Interface changes in a nanobody designed against a cupin domain protein

The target is an (S)-ureidoglycine aminohydrolase cupin domain-containing protein from Oxalobacteraceae.

Target sequence: MTTATIISYAEIQPDISVRQPDPEMRVKGAPQRTTRSYFVDPSFGLSSGIWSAETGAYKISMAASKHEFFHILTGKVEISCDSTGAVKSFGPGDTGIIPPGFKGMFEILENASKFYVVTDRNI

Starting nanobody, numbered sequentially along the chain: EVQLVESGGGLVQPGRSLTLSCAASGFTIRNAAMGWYRQAPGKQRELVAAIQNSYTGYADSVKGRFTISRDNAKNSIYLQMNSLRPEDTALYYCAARLDIHDHTDYWGQGTQVTVSS

Predicted complex (target, then binder):
């Protein structure tokens, strides 16, 4: 792409995918997760969109090359750190980062949605 | 069960073309992040080409020579490799990531491409 233009997510249609966590990662239930992917640049490992999920919980383990930035739109989630036991709660308007190498649990307490940006050049 | 199976590798002369295929099972590839990687002996694995949705990306060393594509009906991705060079010799892997929270990258066993006279 040789000419850059501004992209408004309101003016485009997302690509939609739906997936439950792999069975071995589930902690509570089998929450269906829906990803509305609005912008992707595979050359830079960039993906962004709106992610939503039903209530439940599952383990997450972030690759050393991966960052997730998120902003909660609806619902309530908790993220727990395996090594420290720390728990952080996020509701509408809250923003956070799941950093590289993070290992823990992602729990959806109320059906939730969030803006996300994920970077990882090593898919 | 998620599986990725590569095929189409072989021995070819420099300047020739080859098409690699990766058939996926256990998930629908339509919007999955998928790509081709390669590893030559003694080298680190490197990205060759990636596809997600309607977007594609390529390593600089293959731009203009290689093309990644997707066929949703066959649940497969392809790598068309044109103008092959000896430095393209490597084991080529297909890989997928299915959700932003999935840590597990899925990999095939690889298919060997050897470019020599």
């Amino acid at each position: 792409m040789t000419t850059a233009t501004i992209i408004s997510y309101a003016e485009i249609q997302p690509d939609i995918s739906v997936r439950q966590p792999d069975p071995e990662m589930r902690v509570k239930g089998a929450p269906q997760r829906t990803t509305r992917s609005y912008f992707v640049d595979p050359s830079f490992g960039l993906s962004s969109g709106i992610w939503s999920a039903e209530t439940g919980a599952y383990k997450i383990s972030m690759a050393a090359s991966k960052h997730e930035f998120f902003h909660i739109l609806t619902g309530k989630v908790e993220i727990s750190c395996d090594s420290t036991g720390a728990v952080k709660s996020f509701g509408p308007g809250d923003t956070g980062i799941i950093p590289p190498g993070f290992k823990g649990m992602f729990e959806i307490l109320e059906n939730a949605s969030k803006f996300y940006v994920v970077t990882d050049r090593n898919i | 069960e998620v599986q990725l199976v590569e095929s189409g590798g072989g021995l070819v002369q420099p300047g020739r073309s080859l098409t690699l295929s990766c058939a996926a099972s256990g998930f629908t590839i339509r919007n999955a992040a998928m790509g081709w990687y390669r590893q030559a002996p003694g080298k680190q694995r490197e990205l060759v080409a990636a596809i997600q949705n309607s977007y594609t990306g390529y390593a600089d060393s293959v731009k203009g020579r290689f093309t990644i594509s997707r066929d949703n009906a066959k649940n497969s991705i392809y790598l068309q490799m044109n103008s092959l060079r000896p430095e393209d010799t490597a084991l080529y892997y297909c890989a997928a990531r299915l959700d932003i929270h999935d840590h597990t990258d899925y990999w095939g066993q690889g298919t060997q491409v050897t470019v020599s006279s």

All structures and binding outcomes described here are computed predictions, not laboratory measurements.

Round 1 applies p.Ser54Arg and p.His103Asp to the starting nanobody, and the variant ranks higher, becoming the current lead. In CDR2, Arg54 forms a salt bridge with target Asp15, where serine had no stable partner. In CDR3, Asp103 rests against target Ser61, which histidine only grazed. Either contact could account for the gain.

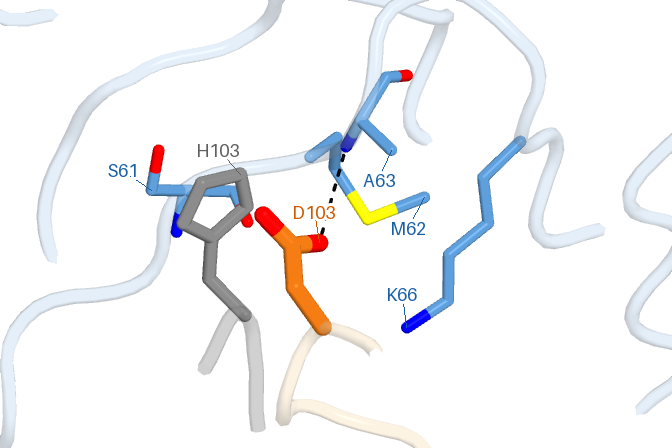
The p.His103Asp site, with the old side chain gray, the new one orange, and target Ser61, Met62, Ala63 and Lys66 blue. In every panel, a dashed line is a polar contact in that particular model; some don't hold up in repeat predictions, and the text doesn't count them.

Round 2 tests p.Ile100Pro and p.His101Phe; predicted binding is essentially unchanged, and the current lead stays. Proline keeps the backbone hydrogen bond to target Lys66 but gives up isoleucine's packing. Phenylalanine loses histidine's hydrogen bonds yet contacts target Tyr116 and Val118, previously covered by isoleucine, which may compensate.

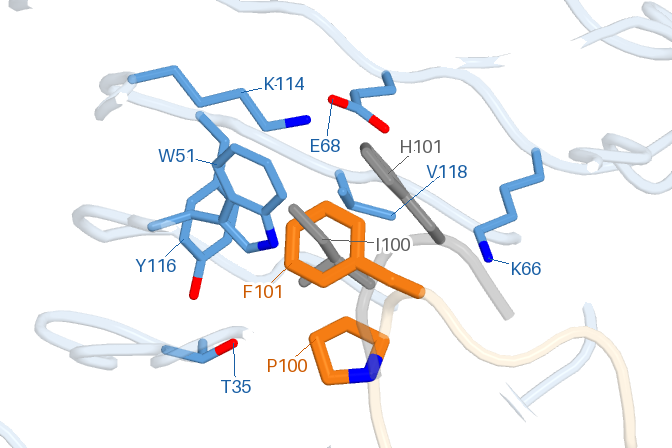
Changes p.Ile100Pro and p.His101Phe among target Trp51, Lys66, Tyr116 and Val118.

Round 3, with p.Asp99Gln and p.His101Tyr, is predicted to bind far worse. The variant cannot be placed reliably on the target. Neutral glutamine cannot reproduce aspartate's salt bridge to target Arg33, and tyrosine may crowd histidine's site beside target Trp51.

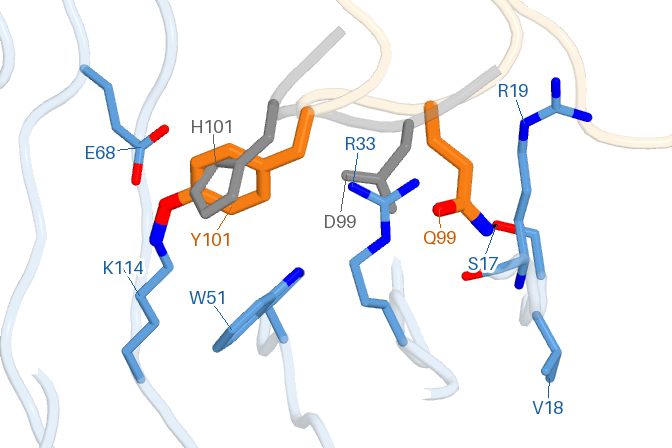
Changes p.Asp99Gln and p.His101Tyr with target Arg19, Arg33, Trp51 and Glu68.

Round 4 combines p.Ala50Phe with p.Asp103Gln and ranks far lower. In the current lead, Ala50 just reaches target Pro42 and Asp103 lies against target Ser61. No dependable complex emerges, so crowding by the new phenyl ring is only one possible cause.

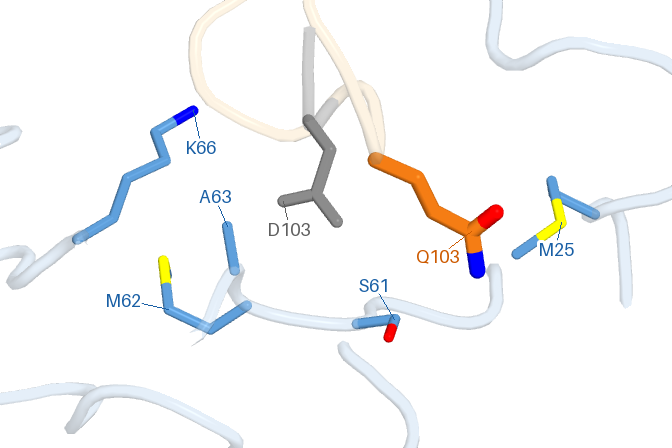
The p.Asp103Gln site with target Ser61, Ala63 and Lys66.

Round 5 introduces p.Asn53Gly and p.Asp105Ile, and the modelled interface improves greatly, so both are carried forward. Gly53 gives up a hydrogen bond to target Ser37, while Ile105 lightly touches target Ile123, where aspartate had no consistent contact. Elsewhere, binder Tyr37, Arg97 and Asp99 gain hydrogen bonds to target Asn122, the Ile123 backbone and Thr35, respectively. A smaller CDR2 residue and a nonpolar neighbor for the target's C terminus may let the nanobody seat better.

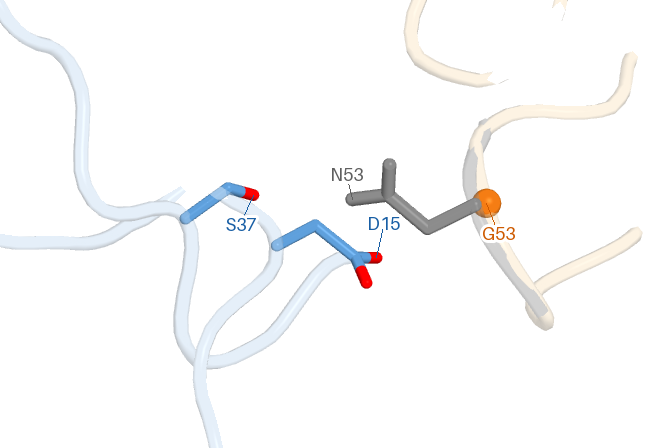
The p.Asn53Gly site beside target Asp15 and Ser37.

In round 6, p.Ala50Trp and p.Ile100Glu are expected to hurt binding substantially. Trp50 presses against target Pro42, but binder Tyr55 loses its own contact there. Glu100 hydrogen-bonds to target Ser47 and Tyr116 while giving up packing on Val118. Burying a carboxylate in this partly nonpolar site may cost more than those bonds return.

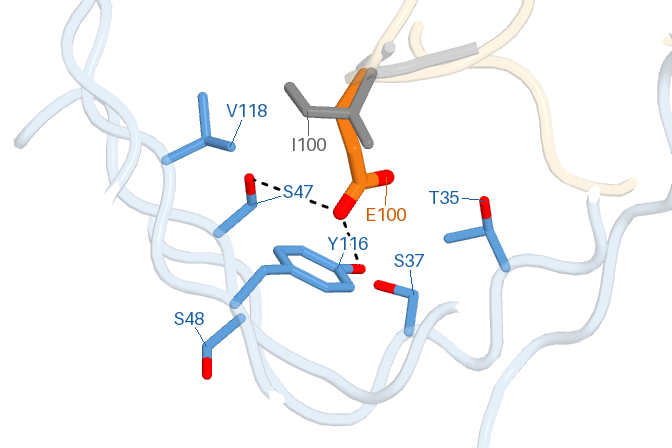
The p.Ile100Glu site with target Thr35, Ser47, Tyr116 and Val118.

Round 7 pairs p.Gly35Ile with p.Arg97Phe and is predicted to impair binding severely. Both original residues lie by target Ile123, with Arg97 packing against it and hydrogen-bonding to its backbone. The variant's placement is uncertain, but phenylalanine's side chain cannot donate such a bond, and isoleucine may take up room the target's terminus needs.

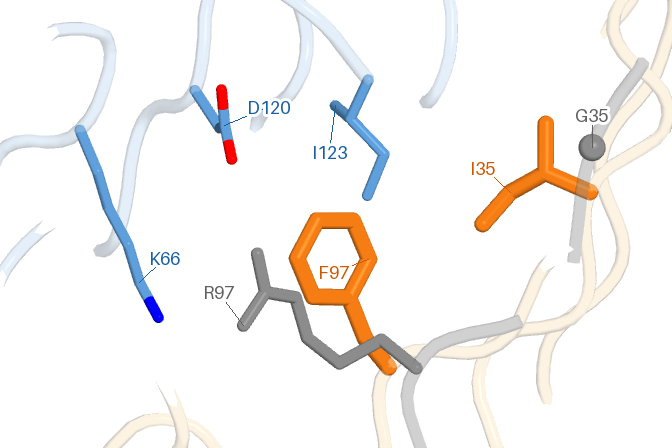
Changes p.Gly35Ile and p.Arg97Phe with target Lys66, Asp120 and Ile123.

Round 8 makes p.His101Phe and p.Asp102Glu, and the design ranks lower. Glu102 preserves the salt bridges to target Arg19 and Arg33. Phe101 still lies against target Trp51 and Tyr116 but lacks the ring nitrogens that bond to target Glu68 and Lys114, a plausible cost. Binder Tyr37 also loses its contacts with target Asn122.

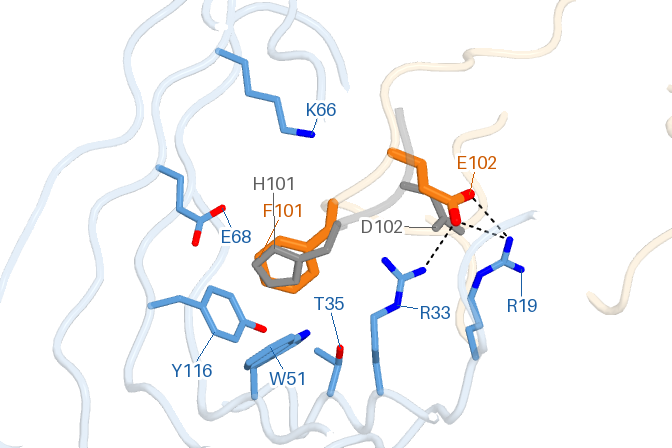
Changes p.His101Phe and p.Asp102Glu with target Arg19, Arg33, Trp51 and Glu68.

With p.Arg54Ser and p.His101Phe in round 9, the modelled interface deteriorates. Serine only skims target Asp15, where arginine formed a salt bridge, and phenylalanine again offers target Glu68 and Lys114 packing without hydrogen bonds. Both changes remove polar partners from charged residues, so either may contribute.

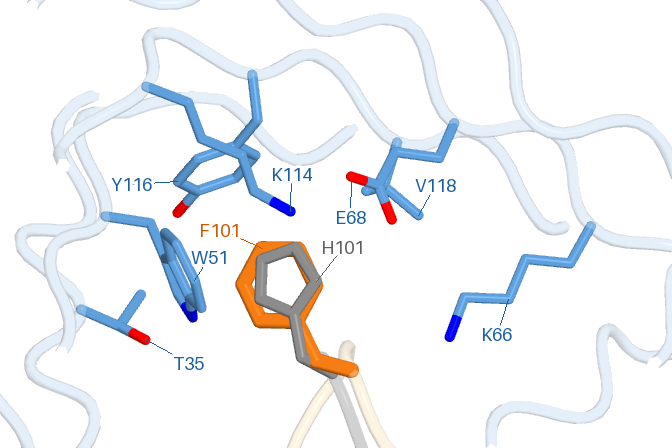
The p.His101Phe site with target Trp51, Glu68, Lys114 and Tyr116.

Round 10 applies p.Ile100Pro and p.His101Phe to the current lead, and the variant is predicted to bind worse. Isoleucine's packing and histidine's hydrogen bonds disappear, as in round 2, where the pair was neutral. This time binder Tyr37 also loses the bond to target Asn122 gained in round 5, suggesting that the pair's cost depends on the surrounding interface.

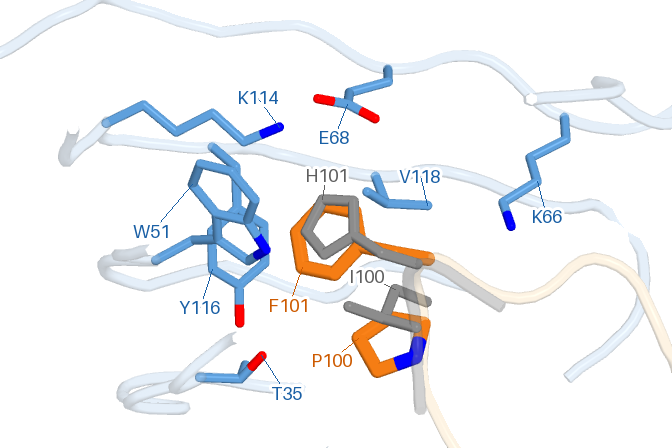
Changes p.Ile100Pro and p.His101Phe with target Glu68, Lys114, Tyr116 and Val118.

Round 11, comprising p.Tyr55Arg and p.Leu98Asp, ranks far lower. In the current lead, Tyr55 covers target Phe39, Val40 and Pro42 and bonds to the backbone of target Tyr38, while Leu98 leans on target Arg19. The variant has no reliable binding mode, perhaps because charged side chains replace this packing poorly.

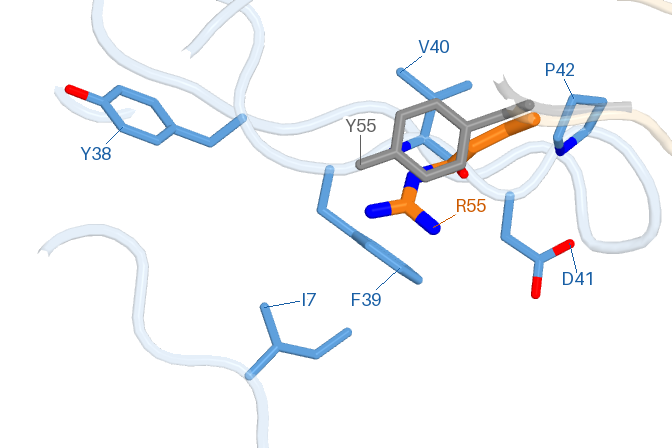
The p.Tyr55Arg site, overlaid on the earlier design's pose, with target Tyr38, Phe39, Val40 and Pro42.

Round 12 brings p.Gln52Trp and p.His101Phe, which together are expected to hurt binding. Trp52 keeps glutamine's contact with target Val40 and extends to target Ser47, but binder Ile100 loses its packing on that serine. The larger ring may therefore merely trade contacts, while Phe101 again forfeits histidine's hydrogen bonds.

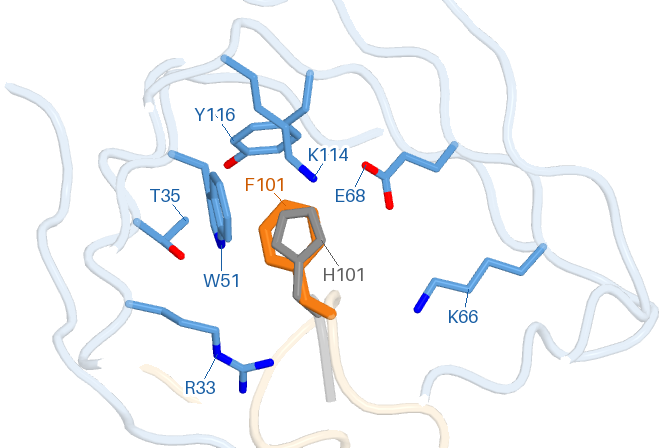
The p.His101Phe site with target Arg33, Trp51, Glu68 and Lys114.

In round 13, p.Asn31Thr and p.Asp103Glu are predicted to improve binding, and both join the current lead. In CDR1, Thr31 exchanges a hydrogen bond to the backbone of target Ile16 for packing against target Ser17. Glu103 stays against target Ser61 but drops aspartate's bond to its backbone. These contacts do not readily explain the gain.

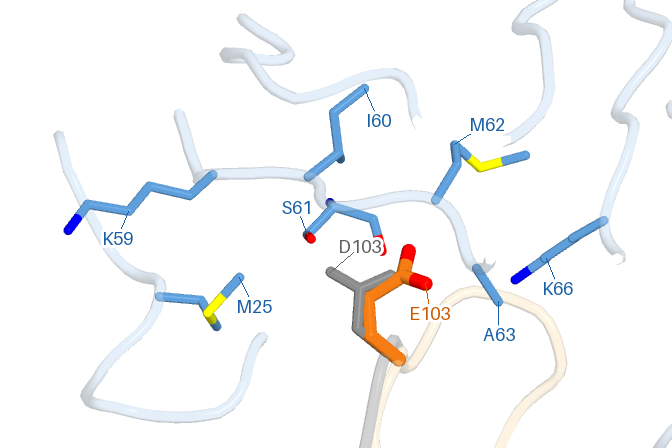
The p.Asp103Glu site with target Lys59, Ser61 and Lys66.

Round 14 tests p.Leu98Glu and p.Asp99His, and the modelled interface deteriorates sharply. Glu98 adds a salt bridge to target Arg19, but His99 keeps only the Ser17 bond of aspartate's links to target Ser17 and Thr35. Binder His101 also loses its bond to target Lys114. The new charge pair apparently cannot offset this disturbance of CDR3.

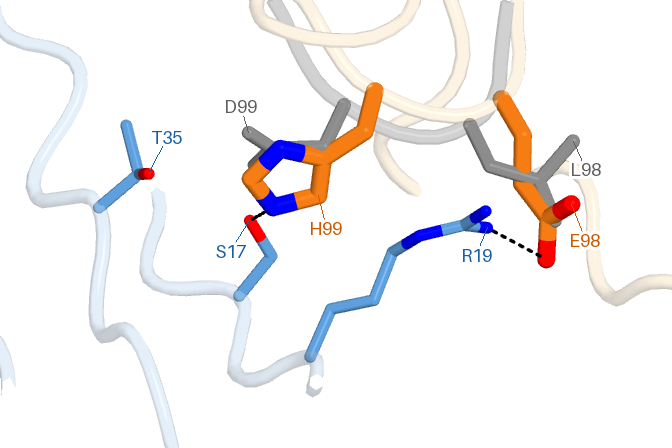
Changes p.Leu98Glu and p.Asp99His with target Ser17, Arg19 and Thr35.

Round 15, with p.Thr31Val and p.Tyr55Leu, is predicted to bind much worse. No trustworthy pose is obtained. Valine removes a hydroxyl beside target Ser17, and leucine lacks both the ring that covers target Phe39 to Pro42 and tyrosine's hydrogen-bonding group. Hydrophobicity alone may be insufficient at binder position 55.

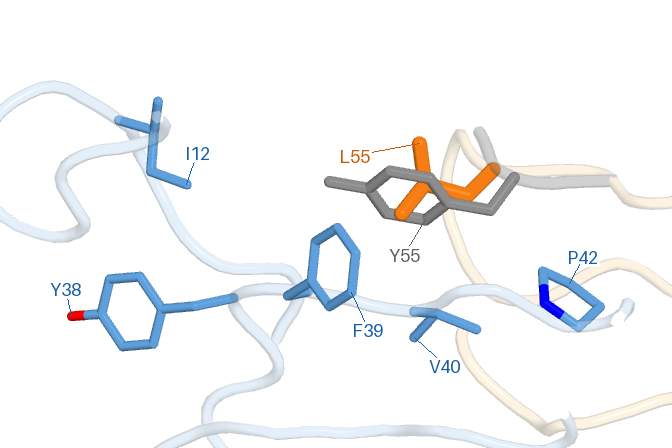
The p.Tyr55Leu site with target Tyr38, Phe39, Val40 and Pro42.

Round 16 combines p.Arg54Phe and p.Thr104Asp and ranks lower. Arg54, which in the current lead bonds to the backbone of target Gln13, gives way to a ring with no lasting contact. Asp104 puts negative charge near target Asp22 and Glu24, probably creating repulsion that neutral threonine avoids.

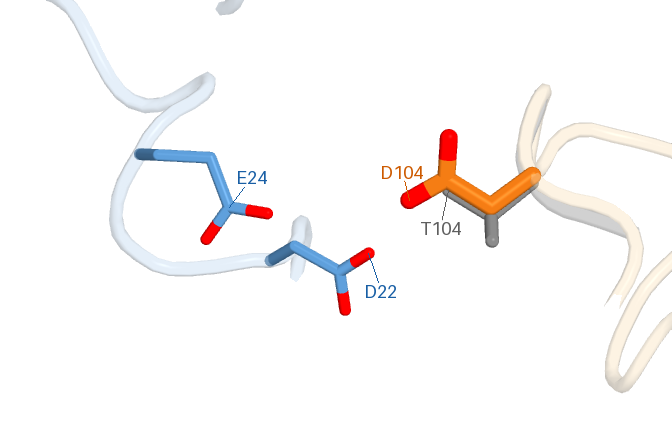
The p.Thr104Asp site beside target Asp22 and Glu24.

In round 17, p.Gly57Leu and p.Ala95Val are expected to hurt binding greatly. Glancing contacts become fuller packing, with Leu57 on target Pro42 and Ser43 and Val95 on target Ile123. However, binder Tyr37 loses its hydrogen bonds to target Asn122 and Ile123, and binder Arg54 its bond to target Gln13. The extra bulk may shift the nanobody out of position.

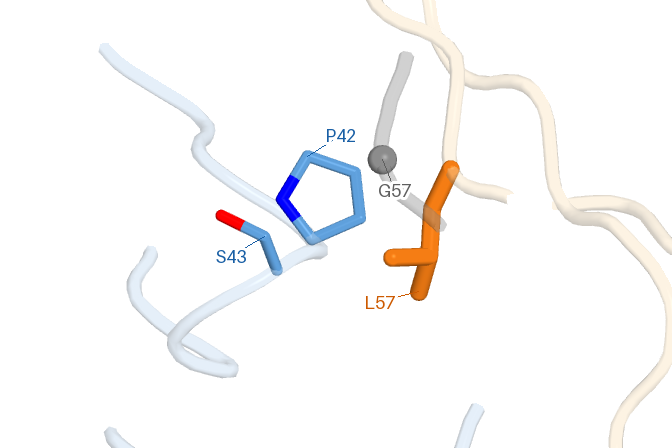
The p.Gly57Leu site beside target Pro42 and Ser43.

Round 18 introduces p.Gly57Asn and p.Ile105Trp and ranks far lower. Asn57 sits against target Ser43 and Trp105 against target Ile123, where their predecessors made only light contact. The same hydrogen bonds from binder Tyr37 and Arg54 vanish, again suggesting limited room.

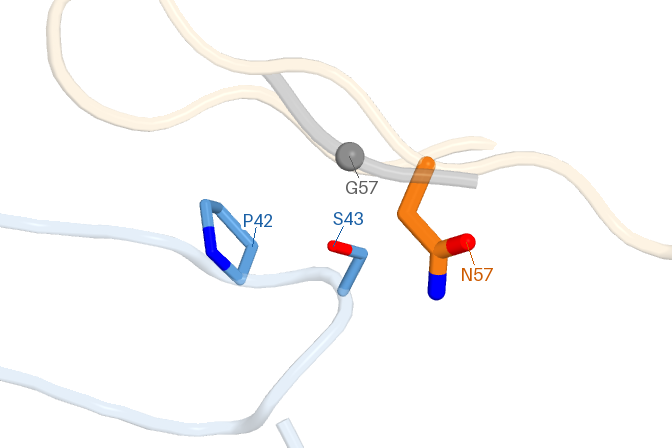
The p.Gly57Asn site beside target Pro42 and Ser43.

Round 19 pairs p.Gln52Val with p.Gly57Gln and is predicted to impair binding markedly. Val52 keeps contact with target Val40 and adds Pro42, while Gln57 lies on target Pro42 and Ser43. Binder Tyr37, Leu47 and Arg54 lose contacts with target Asn122, Ile123 and Gln13, respectively. Every replacement of binder Gly57 thus accompanies a large drop, although none is tested alone.

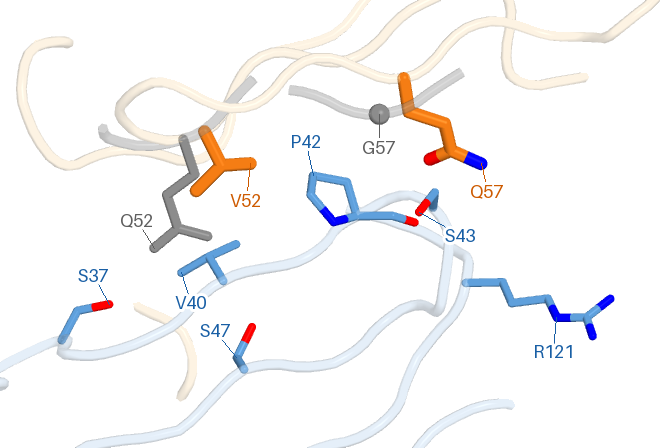
Changes p.Gln52Val and p.Gly57Gln with target Val40, Pro42 and Ser43.

The best design overall is that of round 13, which ranks far higher than the start and has a confidently predicted interface. It carries p.Asn31Thr, p.Asn53Gly, p.Ser54Arg, p.His103Glu and p.Asp105Ile.

Final nanobody: EVQLVESGGGLVQPGRSLTLSCAASGFTIRTAAMGWYRQAPGKQRELVAAIQGRYTGYADSVKGRFTISRDNAKNSIYLQMNSLRPEDTALYYCAARLDIHDETIYWGQGTQVTVSS

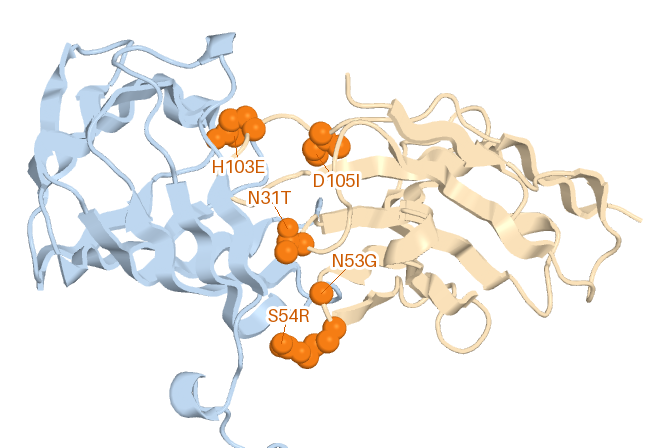
The final complex, with the target pale blue, the nanobody pale orange and side chains that differ from the start as orange spheres.

Because all changes come in pairs, preferences at single positions are inferences. In CDR3, the predictions favor nonpolar Leu98 against target Arg19, nonpolar Ile100 against target Tyr116 and Val118, and a histidine at 101 that both packs on target Trp51 and bonds to target Glu68 and Lys114. Acidic residues suit binder position 99, by target Ser17 and Thr35, and position 102, by target Arg19 and Arg33.

In CDR2, they favor Tyr55 across target Phe39, Val40 and Pro42, arginine at 54 near target Gln13 and Asp15, and glycine at 53 and 57. The target's C terminus is held by binder Tyr37, Leu47 and Arg97, with nonpolar Ile105 nearby. The predictions disfavor added bulk at binder positions 35, 50, 57 and 95, negative charge at 98, 100 and 104, and extra packing that comes at the expense of hydrogen bonds elsewhere in the interface.